Mutating a nanobody against a GyrI-like protein

The target was a GyrI-like domain-containing protein from Pseudoclavibacter.

Target sequence: MPETLPLPESPRQGVERFELAAVPLAVARYDNVSMGDLRTLFDTTFQAMGAAIGADKVHPAGPALAVYHGDPSQTFDVEIGFPVSESVREKIIVGDIAIQNSWLPAGPAAGATHLGSFDGLGESWGRLMQDVQDSGDAPGSMVEIYVTEPNPDMNPDDLRTDLIVSLAPRE

Starting nanobody, numbered sequentially along the chain: EVQLVESGGGLVQAGGSLGLSCSASGLQLILSTVGWYRQAPGKQREFVARISSGGSTKYADTVKGRFTISRDNAKNTVYLQMNSLKPEDTAVYYCSSARARFSNYWGQGTLVTVSS

Structure prediction before any mutation:
């Protein structure tokens, strides 16, 4: 069975616990960036990714996503891209961007669904991370999955973004 | 730098046809939902048509059966074919794109005037 993103058909109610499979990703990776850089990094990545997809070099198997590593209040690393049906064997260079293989982190995770505009993501992440902290779990990488393809005329309340944080195993 | 540029506007007689284009630079439309919107003088901007990245379309009731949206990903361009035009279709037509996070871009618009 091919590994796929853990996207329930309906939005999650509150914070849920589950196991992540190691889903292959095609991403551009950026190290030591800040929140102010993200718009440019998303634009640059999707330009390169669109070219690679149009050239049949990348085969998306689900919605776009971002994976954050490190403390978002400081500098952090980010991977931006798609789950794929075939792992990227060799880096694909588009202009200055390297598209490369990565993996969704396998193992225990907590997740919640954000319904609404992207401006509200911070509050939803805050609630998820508070739940993780209250449970005594050790958070790892943070995953944003952009489930709804936005359009300019949609009700923002219909935007769905699934939030997932990987967890270190409990003893 | 992301830019969306509309073209194809002009003056046309009622009952005629006109094709609009929306071309993108700095943005790959294959990953985006692209919409056409219009604003007549003194009115609010209204939805006309959209096409998703997967090719699914939606139309405003006022244009169904007369307008067709399509995309050519190789040319990074979205089209709006407008048939059976009416004076009520007179407006500035805008294309707009949306994609995942950090998404909304708008063109400057192209004027379509439909005369009696």
């Amino acid at each position: 069975m091919p590994e796929t993103l853990p996207l329930p058909e309906s939005p999650r109610q509150g914070v849920e616990r589950f196991e992540l499979a190691a889903v292959p990703l095609a991403v551009a990776r950026y190290d030591n960036v800040s929140m102010g850089d993200l718009r440019t990094l998303f634009d640059t990545t999707f330009q390169a990714m669109g070219a690679a997809i149009g050239a049949d070099k990348v085969h998306p198997a689900g919605p776009a996503l971002a994976v954050y590593h490190g403390d978002p209040s400081q500098t952090f690393d980010v991977e931006i891209g798609f789950p794929v049906s075939e792992s990227v064997r060799e880096k694909i260079i588009v202009g200055d961007i390297a598209i490369q293989n990565s993996w969704l982190p396998a193992g225990p995770a907590a997740g919640a669904t954000h319904l609404g505009s992207f401006d509200g993501l911070g509050e939803s992440w805050g609630r998820l991370m508070q739940d993780v902290q209250d449970s005594g779990d050790a958070p790892g990488s943070m995953v944003e999955i952009y489930v709804t393809e936005p359009n300019p005329d949609m009700n923002p309340d219909d935007l769905r973004t699934d939030l997932i944080v990987s967890l270190a195993p409990r003893e | 730098e992301v830019q969306l540029v509309e073209s194809g506007g002009g003056l046309v007689q009622a009952g005629g046809s006109l094709g609009l284009s929306c071309s993108a630079s700095g943005l790959q439309l294959i990953l985006s939902t692209v919409g056409w919107y219009r604003q007549a003088p003194g009115k609010q901007r209204e939805f006309v048509a959209r096409i998703s990245s997967g090719g699914s379309t939606k139309y405003a009731d006022t244009v169904k059966g007369r307008f067709t949206i399509s995309r050519d990903n190789a040319k990074n361009t979205v089209y709006l074919q407008m048939n059976s035009l009416k004076p009520e279709d007179t407006a500035v037509y805008y294309c707009s794109s949306a994609r995942a996070r950090f998404s909304n871009y708008w063109g400057q618009g192209t004027l379509v005037t439909v005369s009696s």

All structures and outcomes here are computed predictions, unverified by experiment.

The first step made S53T+R101I in the starting binder, the initial parent sequence. In CDR2, S53 had hydrogen-bonded to target E149. In CDR3, R101 had lain against target F42, F118, L121 and Y146, with a hydrogen bond to Y68 and a salt bridge to E144. Predicted binding was far weaker, and the pair was dropped. No reliable pose emerged. Isoleucine cannot match arginine's reach or charge, though S53T may also have contributed.

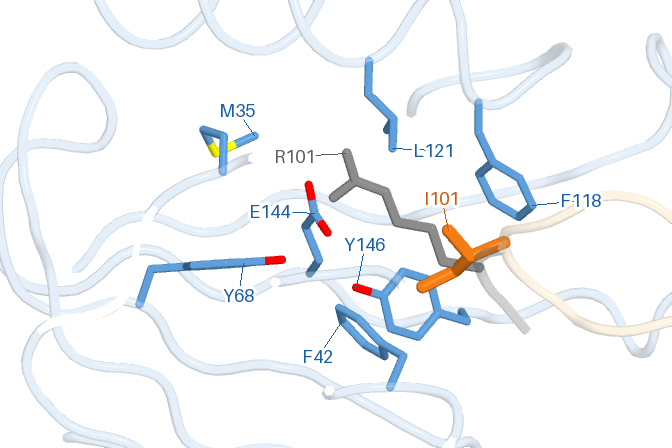
R101I near target F42, Y68, F118, E144 and Y146, with the old side chain gray, the new one orange and target residues blue. Dashes in these pictures mark polar contacts in a single prediction; some don't hold up in repeat predictions, and the text doesn't count them.

G26M changed a CDR1 glycine that only grazed target Q47. It likely made the binder neither tighter nor looser, and was not kept. Methionine also just brushed Q47, suggesting little to grip at this edge.

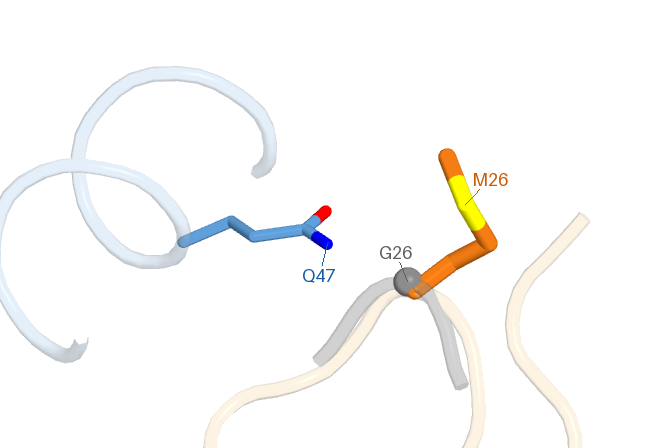
G26M beside target Q47.

R99Y+R101V changed CDR3, where R99 had rested on target D43 and F46 and formed a salt bridge with D43, and R101 had paired with target E144. The variant was dropped, with far worse predicted binding. Its placement was uncertain. Losing either arginine could have been responsible, although R101 had now been replaced in both large setbacks.

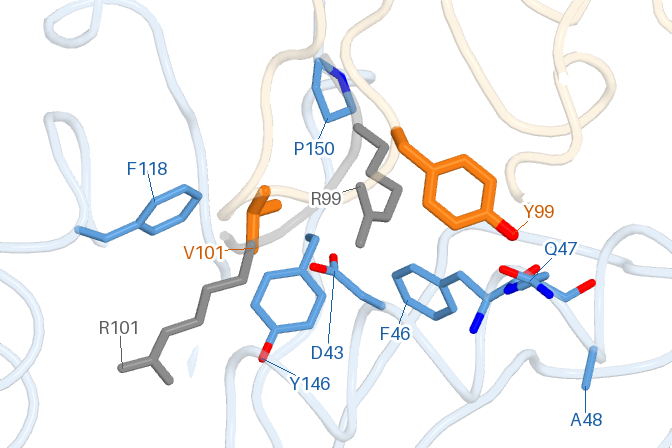
R99Y+R101V near target D43, F46, F118 and Y146.

A98W+R101W replaced the same R101 along with CDR3's A98, which had sat against target P150, N151 and P152. Modelled binding was much weaker, so the parent sequence stayed. Again there was no dependable pose. Tryptophan might crowd either site, and cannot form a salt bridge with target E144.

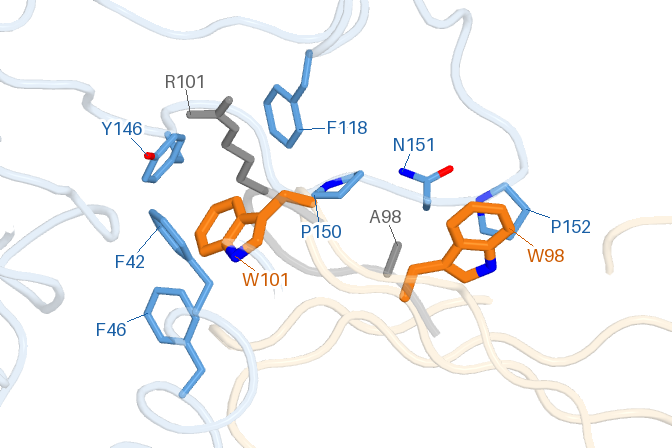
A98W+R101W near target F42, F118, Y146 and P150 to P152.

A98V changed only the alanine facing that target loop. It likely made a looser binder and was discarded. The complex could not be modelled with confidence. Together with the tryptophan variant, this suggested little room beyond a methyl group.

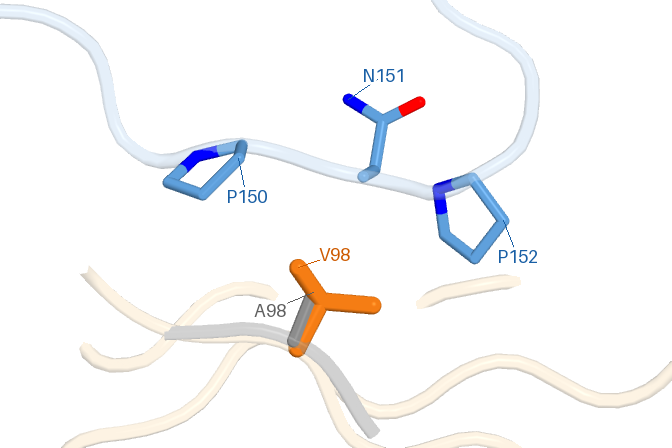
A98V beside target P150, N151 and P152.

F102Y added a hydroxyl to the CDR3 ring lying on target L38, R39 and F42. The variant showed no predicted gain or loss and was set aside. Tyrosine kept the same neighbors, so the ring probably did the work. Some binder packing on target N151 and P152 faded without evident cost.

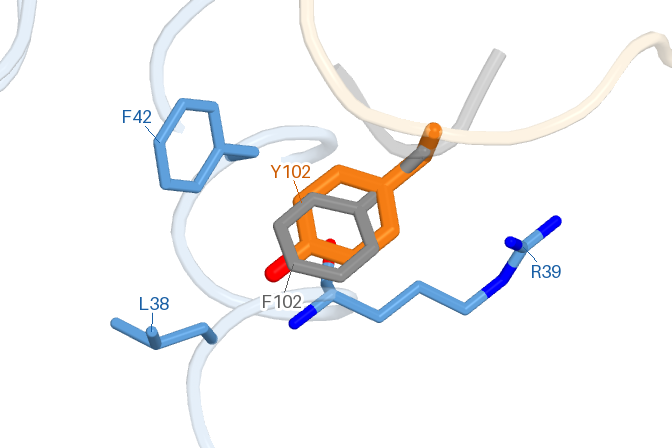
F102Y against target L38, R39 and F42.

S52A altered a CDR2 serine in marginal contact with target E149. Computed binding was about the same, and the parent sequence stood. Alanine was equally peripheral, implying that the hydroxyl contributed little.

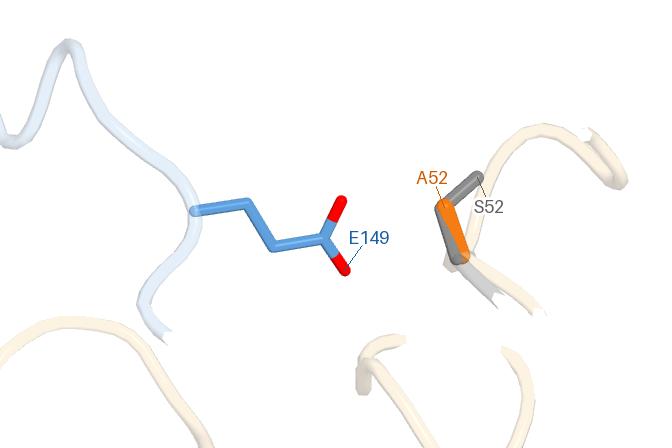
S52A beside target E149.

R99Y was next made alone, replacing the arginine that lay on target F46 and paired with D43. It likely made a tighter binder and entered the parent sequence. Tyrosine stayed on F46 and hydrogen-bonded to both the side chain and backbone of D43, while binder R50 gained a hydrogen bond to target N151. A ring with a polar tip apparently suited this mixed aromatic and acidic surface better than a charge. This also implicated R101V in the earlier paired loss.

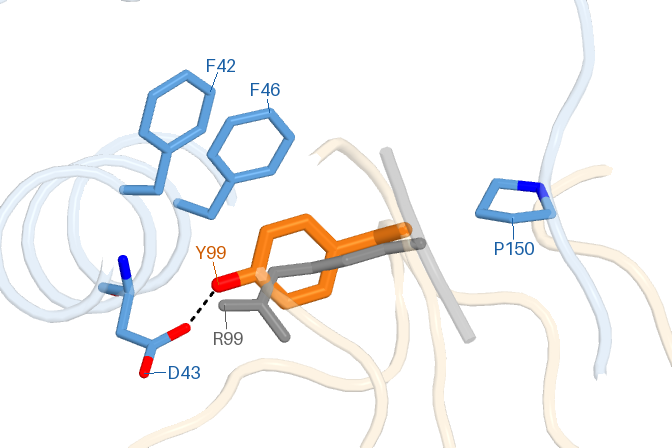
R99Y near target F42, D43, F46 and P150.

L27V+Y105V changed CDR1's L27, which skimmed target Q47, and CDR3's Y105, which hydrogen-bonded to target R39 and D43. The variant was expected to bind worse and was dropped. V27 gained a backbone hydrogen bond to Q47, but V105 hardly reached R39, and binder F102 lost its backbone bond to R39. Those lost bonds may have mattered, but neither mutation was isolated.

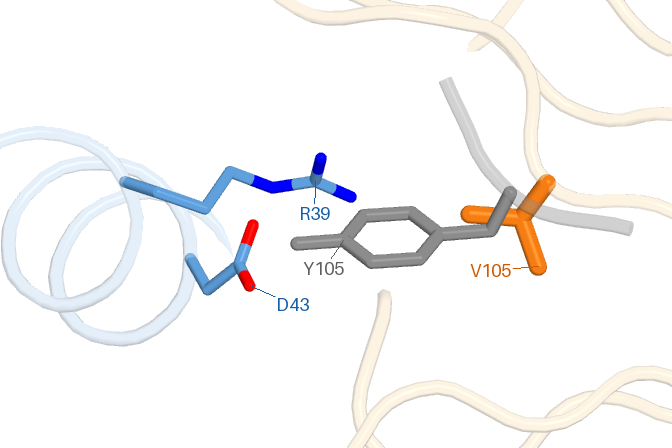
Y105V near target R39 and D43.

S32A+N104G trimmed residues in CDR1 and CDR3 that had only brushed target E149 and P152, respectively. Predicted binding was stronger, and both joined the parent sequence. Neither new residue held a steady contact. Elsewhere, binder L31 reached target I53 and binder Y99 and R101 settled on target F42, while some other contacts lapsed. The loops may have seated differently, an indirect effect attributable only to the pair.

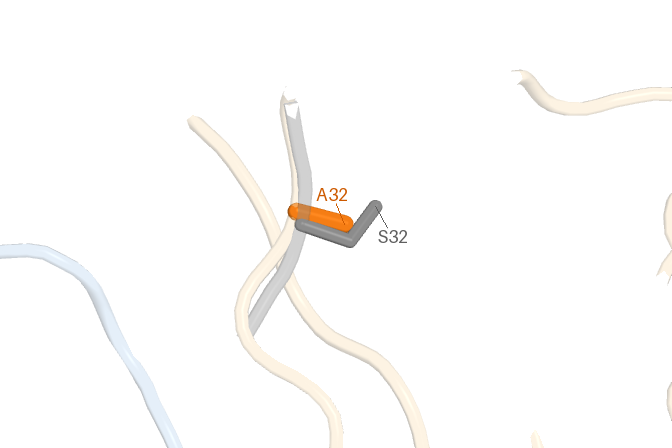
S32A, with no target residue close enough to be drawn.

Y99G removed the binder ring that lay on target F42, D43 and F46 and hydrogen-bonded to D43. It likely made a far looser binder and was rejected. Glycine merely grazed target P150, and neighboring binder A100 lost contact with target F42 and Y146. Position 99 seemed to need a large side chain that could both cover F46 and bond to D43, as arginine and tyrosine had.

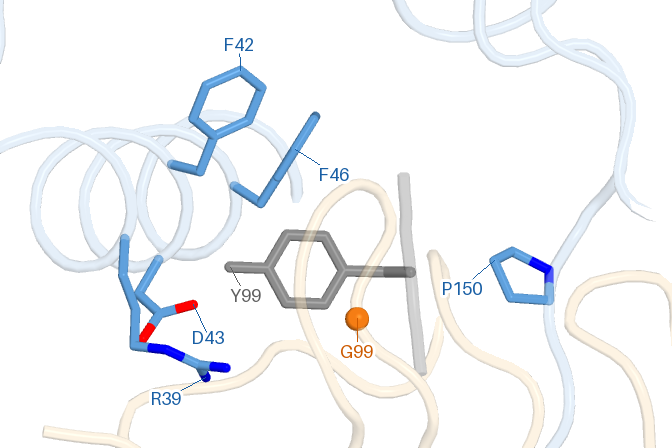
Y99G near target R39, F42, D43, F46 and P150.

S96M+Y105V changed binder S96, at the fringe of target P152, and Y105, bonded to target R39 and D43. The variant was predicted to be roughly even with the parent sequence and was not adopted. Methionine packed against P152, while valine again gave up the hydrogen bonds. The new packing may have offset that loss, or those bonds may have been worth little.

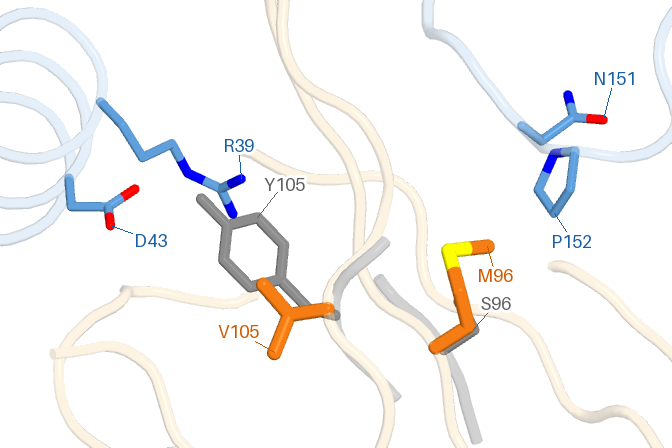
S96M+Y105V near target R39, D43, N151 and P152.

Y105W enlarged that same binder tyrosine. Modelled binding was far weaker, and the mutation was dropped. Tryptophan leaned on target R39 but no longer hydrogen-bonded to it or to D43. Since valine had lost those bonds with milder results, albeit in pairs, the larger ring probably also fitted poorly.

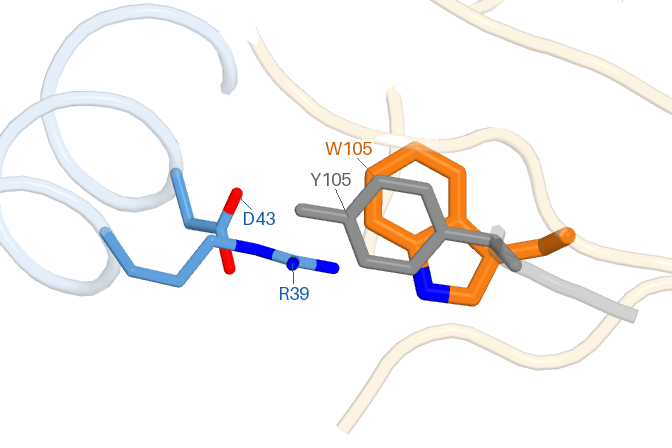
Y105W beside target R39 and D43.

L31I+S96P changed CDR1's L31, nestled among target F46, M49, G50, I53 and F82, and S96, near target P152. The pair likely made a much looser binder and was discarded. Isoleucine retained only F46. Proline packed on P152, but binder Y37 lost that contact and binder R50 lost its salt bridge to target D153. Earlier side-chain branching at 31, a backbone strained by proline, or both could account for this.

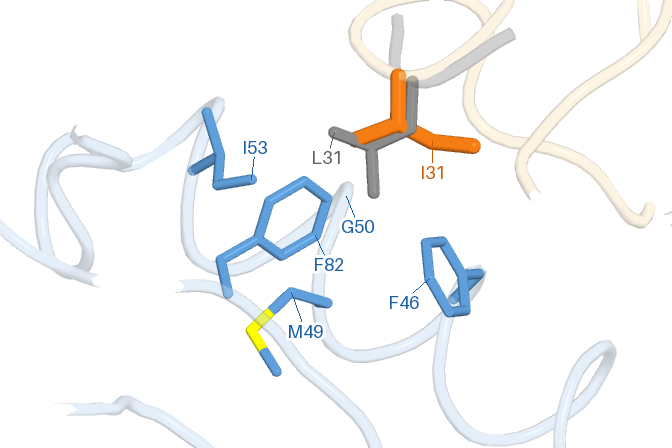
L31I near target F46, M49, G50, I53 and F82.

Q28S+V34T changed CDR1's Q28, which rested on target Q47 and G50, and V34, which had no steady target contact. The variant was predicted to bind better and became the parent sequence. S28 touched the target only lightly, and T34 remained out of contact. Binder R50 gained packing on target D153, A98 on P152, and Y99 a hydrogen bond to the backbone of F42. The mutated residues' own contacts did not explain the gain.

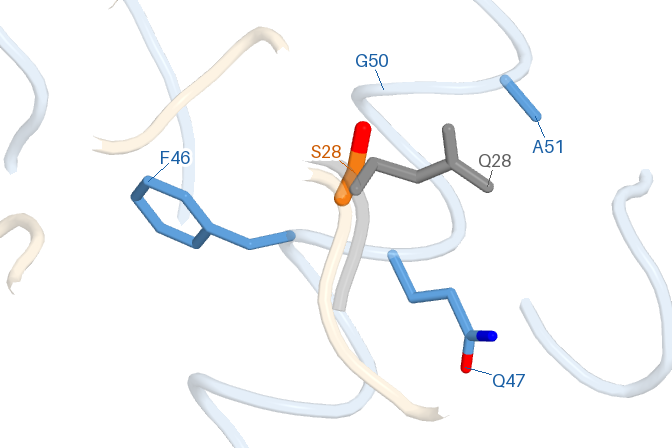
Q28S near target F46, Q47, G50 and A51.

The best design carried Q28S+S32A+V34T+R99Y+N104G. It had a confidently modelled interface and far better predicted binding than the start.

Final sequence: EVQLVESGGGLVQAGGSLGLSCSASGLSLILATTGWYRQAPGKQREFVARISSGGSTKYADTVKGRFTISRDNAKNTVYLQMNSLKPEDTAVYYCSSAYARFSGYWGQGTLVTVSS

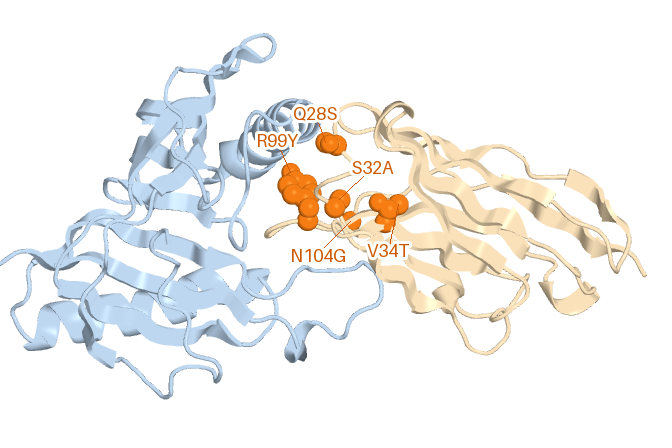
The final complex, with the target pale blue, the binder pale orange and side chains that differ from the start as orange spheres.

Overall, the predictions favored a binder that covered the target's hydrophobic helical surface and bonded to the charged residues around it. In CDR3, that meant tyrosine at 99 over target F42, D43 and F46, phenylalanine or tyrosine at 102 against L38, R39 and F42, and tyrosine at 105 bonding to R39 and D43. Arginine at 101 lay along target aromatics and reached E144; every variant lacking it fared far worse, though each carried another mutation. In CDR1, leucine at 31 filled the patch around target F46 and I53.

At the target loop from E149 to D153, the favored design kept a small alanine at binder position 98, T33 and S53 hydrogen-bonding to E149, and Y37 and R50 holding D153. Smaller residues at binder positions 28, 32 and 104 were compatible with gains, without individual credit. The predictions argued against bulk at 98, glycine at 99, hydrophobic replacements at 101, tryptophan at 105 and the L31I+S96P combination.